# Changing an antibody Fv against HmoB

The target was the bacterial heme-degrading monooxygenase HmoB.

Target sequence: MFVTMNRIPVAPEYVQRFEETFRQRARLVDRRPGFVRNLVLRPANPAEEPYVVMTFWESEAHFQDWVNSPGFKEGHAKSSTLPREAFRGPNRLETFEAITDSAQTEH

Starting Fv, numbered sequentially along each chain: VH: QVQLVQSGAEVKKPGASVKVSCKASGYTFTSYFMHWVRQAPGQGLEWMGRINPKSGEAKYAPRLQDRVTMTRDTSTSTVYMELSSLRSEDTAVYYCARLSFSFSNYWGQGTTVTVSS VL: DVVMTQSPLSLPVTLGQPASISCKSSQSLEYERGLYFLNWFQQRPGQSPRRLIYWATRRDSGVPDRFSGSGSGTDFTLKISRVEAEDVGVYYCMQGLVLPYTFGQGTRLEIK

A model of the two together, with the target as the first chain:
Amino acid sequence: MFVTMNRIPVAPEYVQRFEETFRQRARLVDRRPGFVRNLVLRPANPAEEPYVVMTFWESEAHFQDWVNSPGFKEGHAKSSTLPREAFRGPNRLETFEAITDSAQTEH
Amino acid sequence: QVQLVQSGAEVKKPGASVKVSCKASGYTFTSYFMHWVRQAPGQGLEWMGRINPKSGEAKYAPRLQDRVTMTRDTSTSTVYMELSSLRSEDTAVYYCARLSFSFSNYWGQGTTVTVSS
Amino acid sequence: DVVMTQSPLSLPVTLGQPASISCKSSQSLEYERGLYFLNWFQQRPGQSPRRLIYWATRRDSGVPDRFSGSGSGTDFTLKISRVEAEDVGVYYCMQGLVLPYTFGQGTRLEIK
């Protein structure tokens, strides 16, 4: 299991617009080979903590294939409508390989 | 520890084919693309293509797609690159590489292929 | 194809002095806001390539802190703050956003 976490520090006055934008983006990725799940996480305190976009893939190869796909750039361009002021700072991407997965413990 | 061990040097005549192997160890073979990159003498690096070891699906550089085939054997954790209709311009060192966006990259030791009359 | 253009192609440097290598792409390498699919590789004489930098700015494991990457959009730079004898070799930038993956021409770093 390969996991990405994109930490997006959204300015408080743009929270509603941000959430509307990402509801459509999550639906676009869910048809990719090896896609498992996507979550857009609202922080308990949006003024101090970032939103986290978590995406679960069967492998890093599946993630790379999606990133390199023709539709990736087009999808990102169409769904990115927020001005620069919507963000309190740069995005931070973290990536992980899962060492345990409770959903995989059964036959 | 991760290792990529390639097959030995090859000398071929124009019009022949060559098949280079790359045996992977020390990581989950099916989770990462394997790439092939070549380097002609005194020249830069050229990406040839990549294979998904889980599915066997490969994607090739457009300049080579008519002549290159990449395959794998998951039981031996080995990938293969076959280049057909060899020309003198195909004389190069051929590398397999695990090129990850997030994790460490690993390169094989290289396989010299010489195409001469 | 995305064209990657390096300058200079030959870079003689005095030991202990800084070095800087430019890489320009024919299109933006942006994945997400502020994140760029640009790698830097080092190839020492007689060796396989080794990745130094990924995501334009992140040092790979075991890479000395005298190496740094910077840039955005289409313009990227690799810097070596103090060149050491072991830094002799050829440096390549590579983009990983669009297939086919493409490399710059290489910059040969030599001690003068």

Every structure and binding outcome here was computed, and none was measured.

## Round 1: VH Ser31 to Asp

Per the predictions, VH Ser31 to Asp appeared neutral for binding. This CDR-H1 residue kept its backbone hydrogen bond with target Ala61 and gained contact with Ser59, but placed a negative charge near target Glu97. The gain and the repulsion may have offset each other. The starting design remained the baseline, the best design so far.

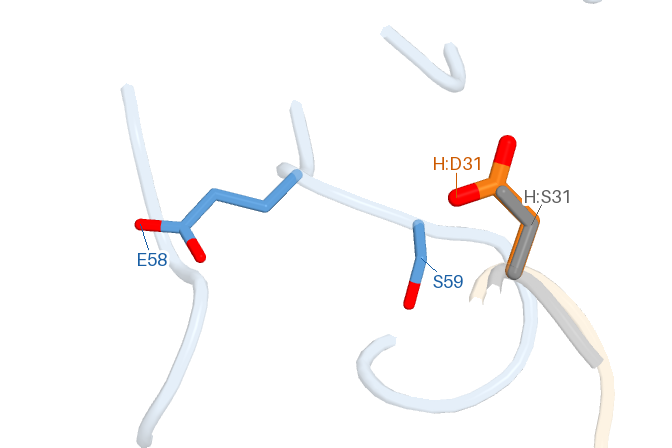
VH Ser31 to Asp near target Glu58 and Ser59, with the old side chain gray, the new one orange and target residues blue. These views use one predicted model apiece and draw its polar contacts as dashes; the text goes by what most predictions agree on, which may be fewer bonds.

## Round 2: VH Ser31 to Thr, VH Lys59 to Asp, VL Ser28 to Gly

With these three changes, engagement was predicted to be preserved, and the baseline stood. VH Thr31 added contact with target Ser59 and a backbone hydrogen bond with Glu60, while VL position 28 made no steady contact either way. VH Asp59 replaced a salt bridge to target Asp65 with a nearby like charge. That bridge may have been dispensable, or new hydrogen bonds to target Gln64 may have compensated.

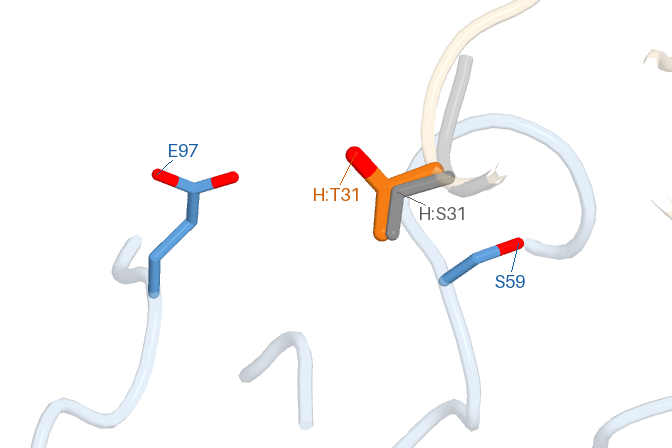
VH Ser31 to Thr beside target Ser59 and Glu97.

## Round 3: VL Tyr31 to Val

Our model suggested that VL Tyr31 to Val did not affect recognition, and it was not kept. The CDR-L1 tyrosine had rested against target Phe63, Val67, Phe72 and Leu93. Valine retained only Phe72 and added a backbone hydrogen bond to target His76. This hydrophobic patch apparently did not require an aromatic ring here.

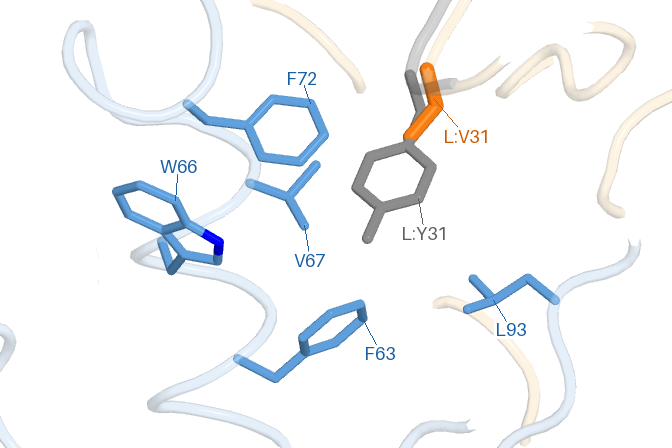
VL Tyr31 to Val among target Phe63, Trp66, Val67, Phe72 and Leu93.

## Round 4: VH Arg50 to Glu, VL Arg33 to Val, VL Arg58 to Met

Due to these changes, the predicted interaction was severely undermined, and they were dropped. VH Glu50 still hydrogen-bonded to target Asn68, but the salt bridges from VH positions 50 and 59 to target Asp65 vanished. VL Val33 stayed against target Phe87 but lost the bond to Gly89, and VL Met58 merely grazed target Leu93, whose backbone the arginine had bonded. Reversing a charge beside Asp65 was a plausible cause, though it was not tested alone.

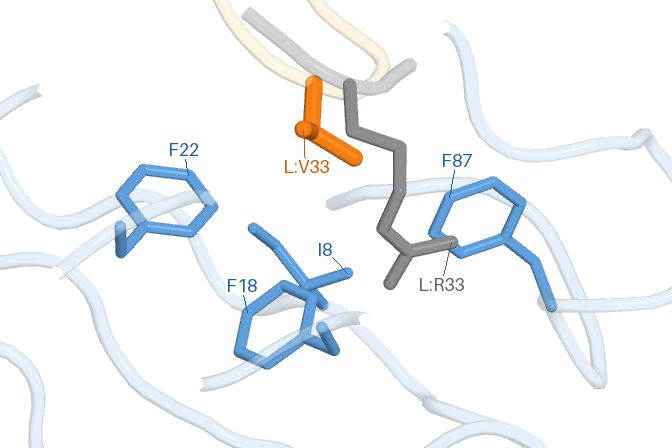
VL Arg33 to Val near target Ile8, Phe18, Phe22 and Phe87, with the old binder laid onto the new pose.

## Round 5: VH Arg50 to Gln, VH Phe101 to Thr, VL Arg58 to Trp

Per the run, this combination appeared to compromise predicted binding greatly, so the baseline held. VH Gln50 lost the salt bridge to target Asp65 and scarcely reached Asn68. In CDR-H3, VH Thr101 touched target Phe63 instead of Gln64 and Val67. VL Trp58 traded the hydrogen bond to target Leu93 for contact with Arg92. Like round 4, this round removed VH Arg50 and VL Arg58, suggesting that at least one mattered.

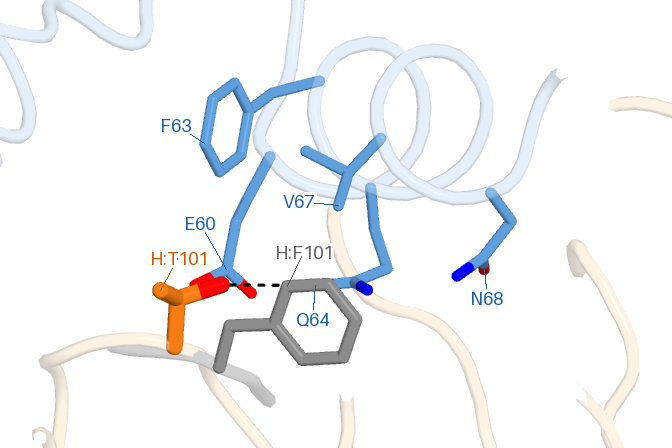
VH Phe101 to Thr with target Glu60, Phe63, Gln64, Val67 and Asn68.

## Round 6: VH Phe103 to Tyr, VL Leu99 to Gly

When the binder took on this pair, its modelled engagement was impaired, and neither change was kept. VH Tyr103 gained hydrogen bonds to the backbone of target Phe96 and Glu97 but no longer lay against Glu60 or Phe96. VL Gly99 lost the leucine's contact with target Asn68, and VH Arg50 lost its hydrogen bond to that residue. Poorer packing may have outweighed the new bonds.

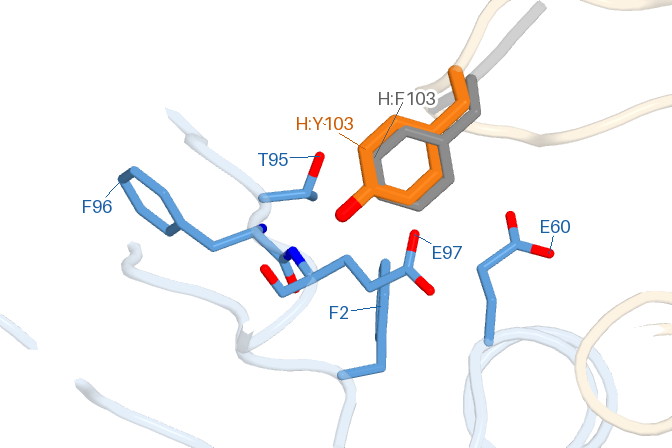
VH Phe103 to Tyr with target Phe2, Glu60, Thr95, Phe96 and Glu97.

## Round 7: VH Asn52 to Met, VL Glu32 to Ser

Our model suggested that these changes enhanced recognition, and both entered the baseline. VH Asn52 in CDR-H2 had made no steady contact, whereas the longer, nonpolar methionine reached Ala61 and His62 on a target helix. VL Ser32 gave up the glutamate's salt bridge with target Arg25 and its contacts with His76, hydrogen-bonding instead to Asn6 and Asn91. The added packing, the new polar partners or both could have accounted for the gain.

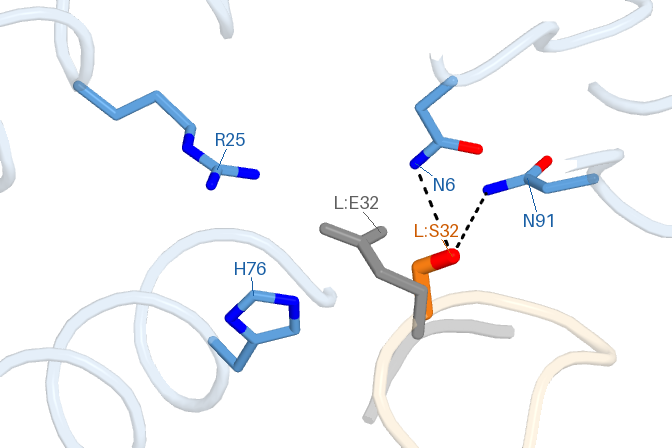
VL Glu32 to Ser among target Asn6, Arg25, His76 and Asn91.

## Round 8: VL Gly34 to Thr

VL Gly34 to Thr left the predicted interaction undisturbed and was not carried forward. Glycine had only brushed target Pro90, while threonine settled against it and bonded to the backbone of Asn91. Neighboring VL Leu35 lost contact with target Arg92, so the loop seemed to have exchanged contacts without net benefit.

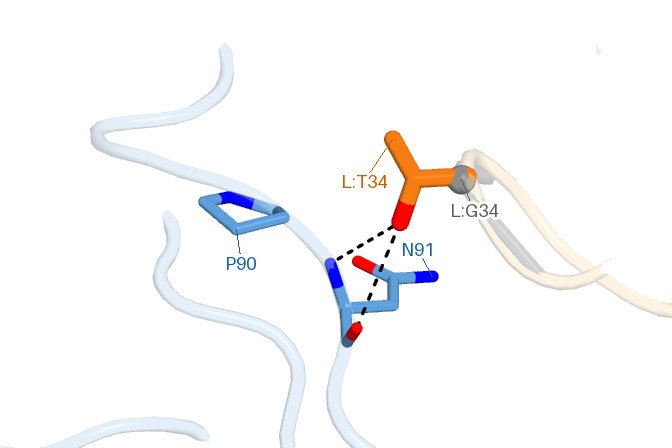
VL Gly34 to Thr beside target Pro90 and Asn91.

## Round 9: VL Gly96 to Ser

Per the predictions, VL Gly96 to Ser appeared to boost binding, and it joined the baseline. Glycine and serine made the same backbone hydrogen bond from CDR-L3 to target Asn68, so direct contacts did not explain the gain. Elsewhere, VH Arg50, Met52 and Phe103 gained packing against target Asn68, Asp65 and Phe96, respectively, while other contacts, including the VH Lys59 salt bridge, disappeared. Serine may have acted indirectly by adjusting nearby loops.

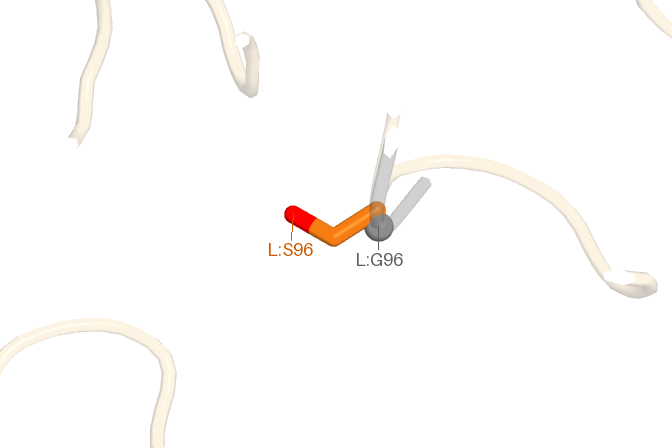
VL Gly96 to Ser, with no target residue close enough to be drawn.

## Round 10: VH Ser100 to Asn, VL Arg33 to Phe

With this pair, engagement was expected to be preserved, and the baseline stayed. VH Asn100 touched target Glu60 without the serine's hydrogen bond. VL Phe33 lost a bond to target Leu82 but spread across Arg84, Phe87, Gly89 and Pro90, keeping the backbone bond with Asn91. The broader contact brought no net gain, perhaps because VL Tyr31 and Leu35 lost some packing.

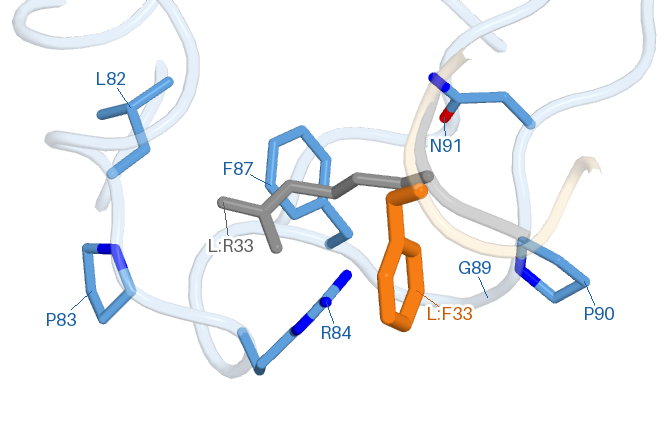
VL Arg33 to Phe near target Leu82, Arg84, Phe87, Gly89, Pro90 and Asn91.

## Round 11: VH Met52 to Trp, VL Leu97 to Gly

Our model suggested that these changes hindered recognition, and they were discarded. VH Trp52 met target Ala61, His62 and Asp65 just as methionine had, and VL Gly97 kept the backbone bond to target Asn68. However, VH Phe101 and Ser102 lost hydrogen bonds to target Glu60 and Thr95, respectively. Tryptophan's bulk or glycine's flexibility may have unsettled the fit.

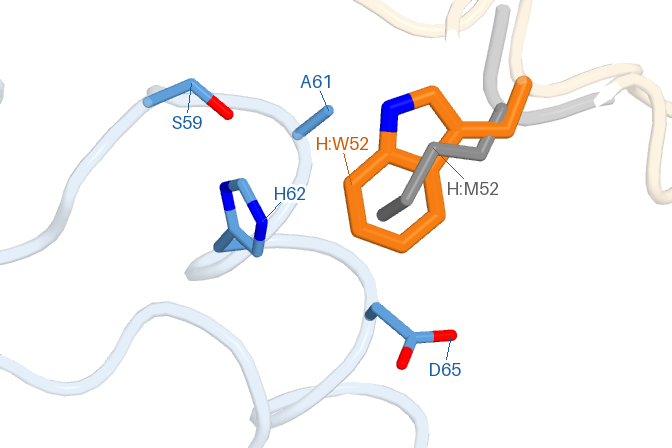
VH Met52 to Trp with target Ser59, Ala61, His62 and Asp65.

## Round 12: VH Phe101 to Met

Due to VH Phe101 to Met, the computed interaction was undermined, so phenylalanine stayed. Methionine kept the backbone bond to target Glu60 and still touched Phe63, Gln64 and Val67, but VH Arg50 and Met52 lost packing along the same helix. A flexible chain probably filled this site less well than a flat, rigid ring.

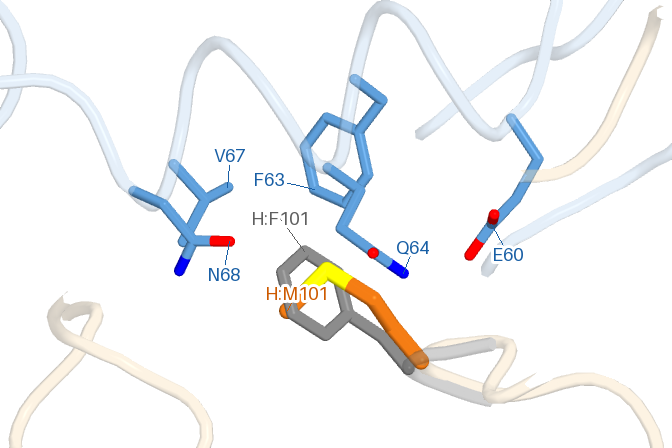
VH Phe101 to Met with target Glu60, Phe63, Gln64, Val67 and Asn68.

## Round 13: VH Phe101 to Ile

Per the run, VH Phe101 to Ile appeared to compromise predicted binding, and it was dropped. The shorter, branched side chain contacted target Glu60, Phe63 and Gln64 but missed Val67. Together with round 12, this suggested that hydrophobicity alone was insufficient and that the ring's size and shape mattered.

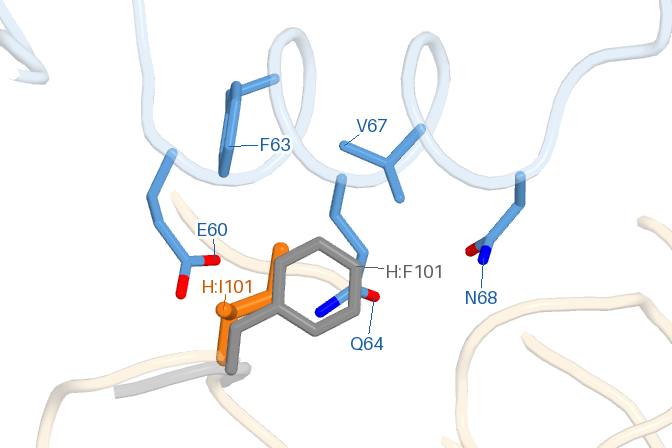
VH Phe101 to Ile with target Glu60, Phe63, Gln64, Val67 and Asn68.

## Round 14: VH Ser31 to His

When the binder took on VH Ser31 to His, its modelled engagement was preserved, leaving the baseline unchanged. Histidine added contact with target Ser59 and a backbone bond with Glu60. Every residue tried here kept the backbone bond with target Ala61, which may explain the position's tolerance.

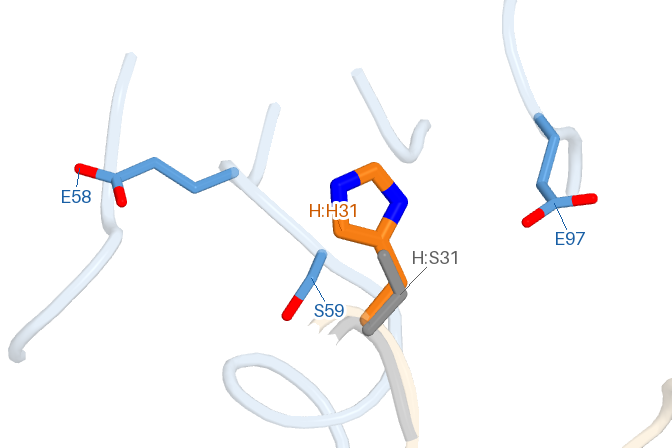
VH Ser31 to His near target Glu58, Ser59 and Glu97.

## Round 15: VH Ser31 to Thr, VL Tyr31 to Met, VL Leu35 to Val

Our model suggested that this trio enhanced recognition, and it formed the new baseline. VH Thr31 again added contacts with target Ser59 and Glu60. VL Met31 held target Val67, Phe72 and Leu93 but released Phe63 and His76. VL Val35 kept target Asn91 and Leu93 while losing Arg92, and VL Phe37 newly reached Leu93. Smaller CDR-L1 side chains may have let the loop settle better, although no single change could be credited.

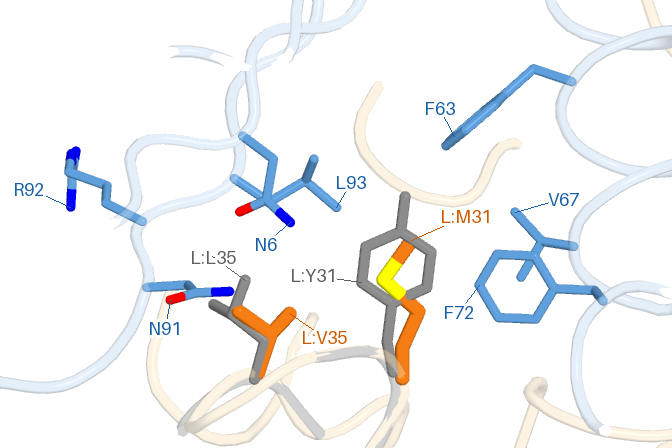
VL Tyr31 to Met and VL Leu35 to Val with target Phe63, Val67, Phe72, Asn91, Arg92 and Leu93.

## Round 16: VL Leu97 to Ile

VL Leu97 to Ile left the predicted interaction undisturbed and was not kept. Both residues bonded to target Asn68 through their backbone, a contact that a swap between such similar side chains was unlikely to disrupt.

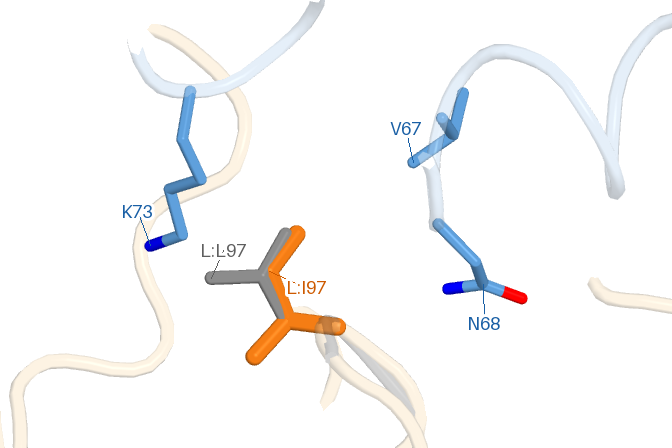
VL Leu97 to Ile near target Val67, Asn68 and Lys73.

## The final design

The design from round 15 was the best overall, with predicted binding far better than the start. It carried Ser31 to Thr and Asn52 to Met in VH, plus Tyr31 to Met, Glu32 to Ser, Leu35 to Val and Gly96 to Ser in VL.

Final Fv: VH: QVQLVQSGAEVKKPGASVKVSCKASGYTFTTYFMHWVRQAPGQGLEWMGRIMPKSGEAKYAPRLQDRVTMTRDTSTSTVYMELSSLRSEDTAVYYCARLSFSFSNYWGQGTTVTVSS VL: DVVMTQSPLSLPVTLGQPASISCKSSQSLEMSRGVYFLNWFQQRPGQSPRRLIYWATRRDSGVPDRFSGSGSGTDFTLKISRVEAEDVGVYYCMQSLVLPYTFGQGTRLEIK

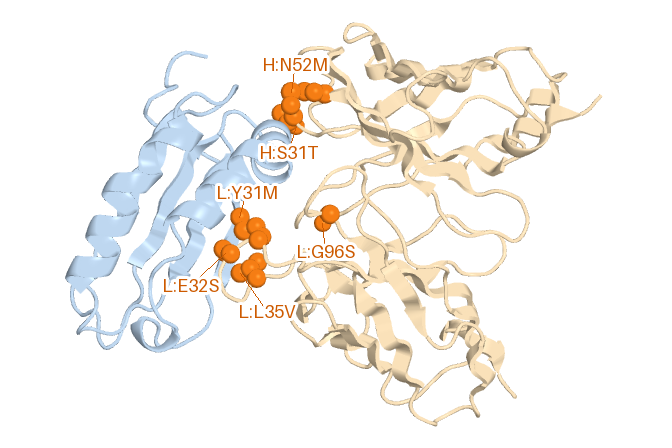
The whole final complex, with the target pale blue, the binder pale orange and side chains that differ from the start as orange spheres.

## What HmoB wants from a binder

The predictions favored a close fit along the target helix from Glu60 to Asn68. The clearest preferences, each tested alone, were phenylalanine at VH 101 and serine over glycine at VL 96. Combined changes also pointed to arginine at VH 50 opposite target Asp65, methionine at VH 52 over Ala61 and His62, and leucine at VL 99 against Asn68.

Beside that helix, the favored design covered target Leu93 with medium or small hydrophobic residues at VL 31 and 35, and offered a small polar serine at VL 32 to target Asn6 and Asn91. It retained VL Arg58 at the backbone of target Leu93 and VH Phe103 against target Phe2 and Phe96. VH 31 accepted varied side chains.

The predictions argued against methionine or isoleucine at VH 101, and against the combinations that removed VH Arg50 with VL Arg58 or put glycine at VL 97 or 99. Extra contacts with the target loops around Ser59 and Pro90 did not by themselves improve predicted binding.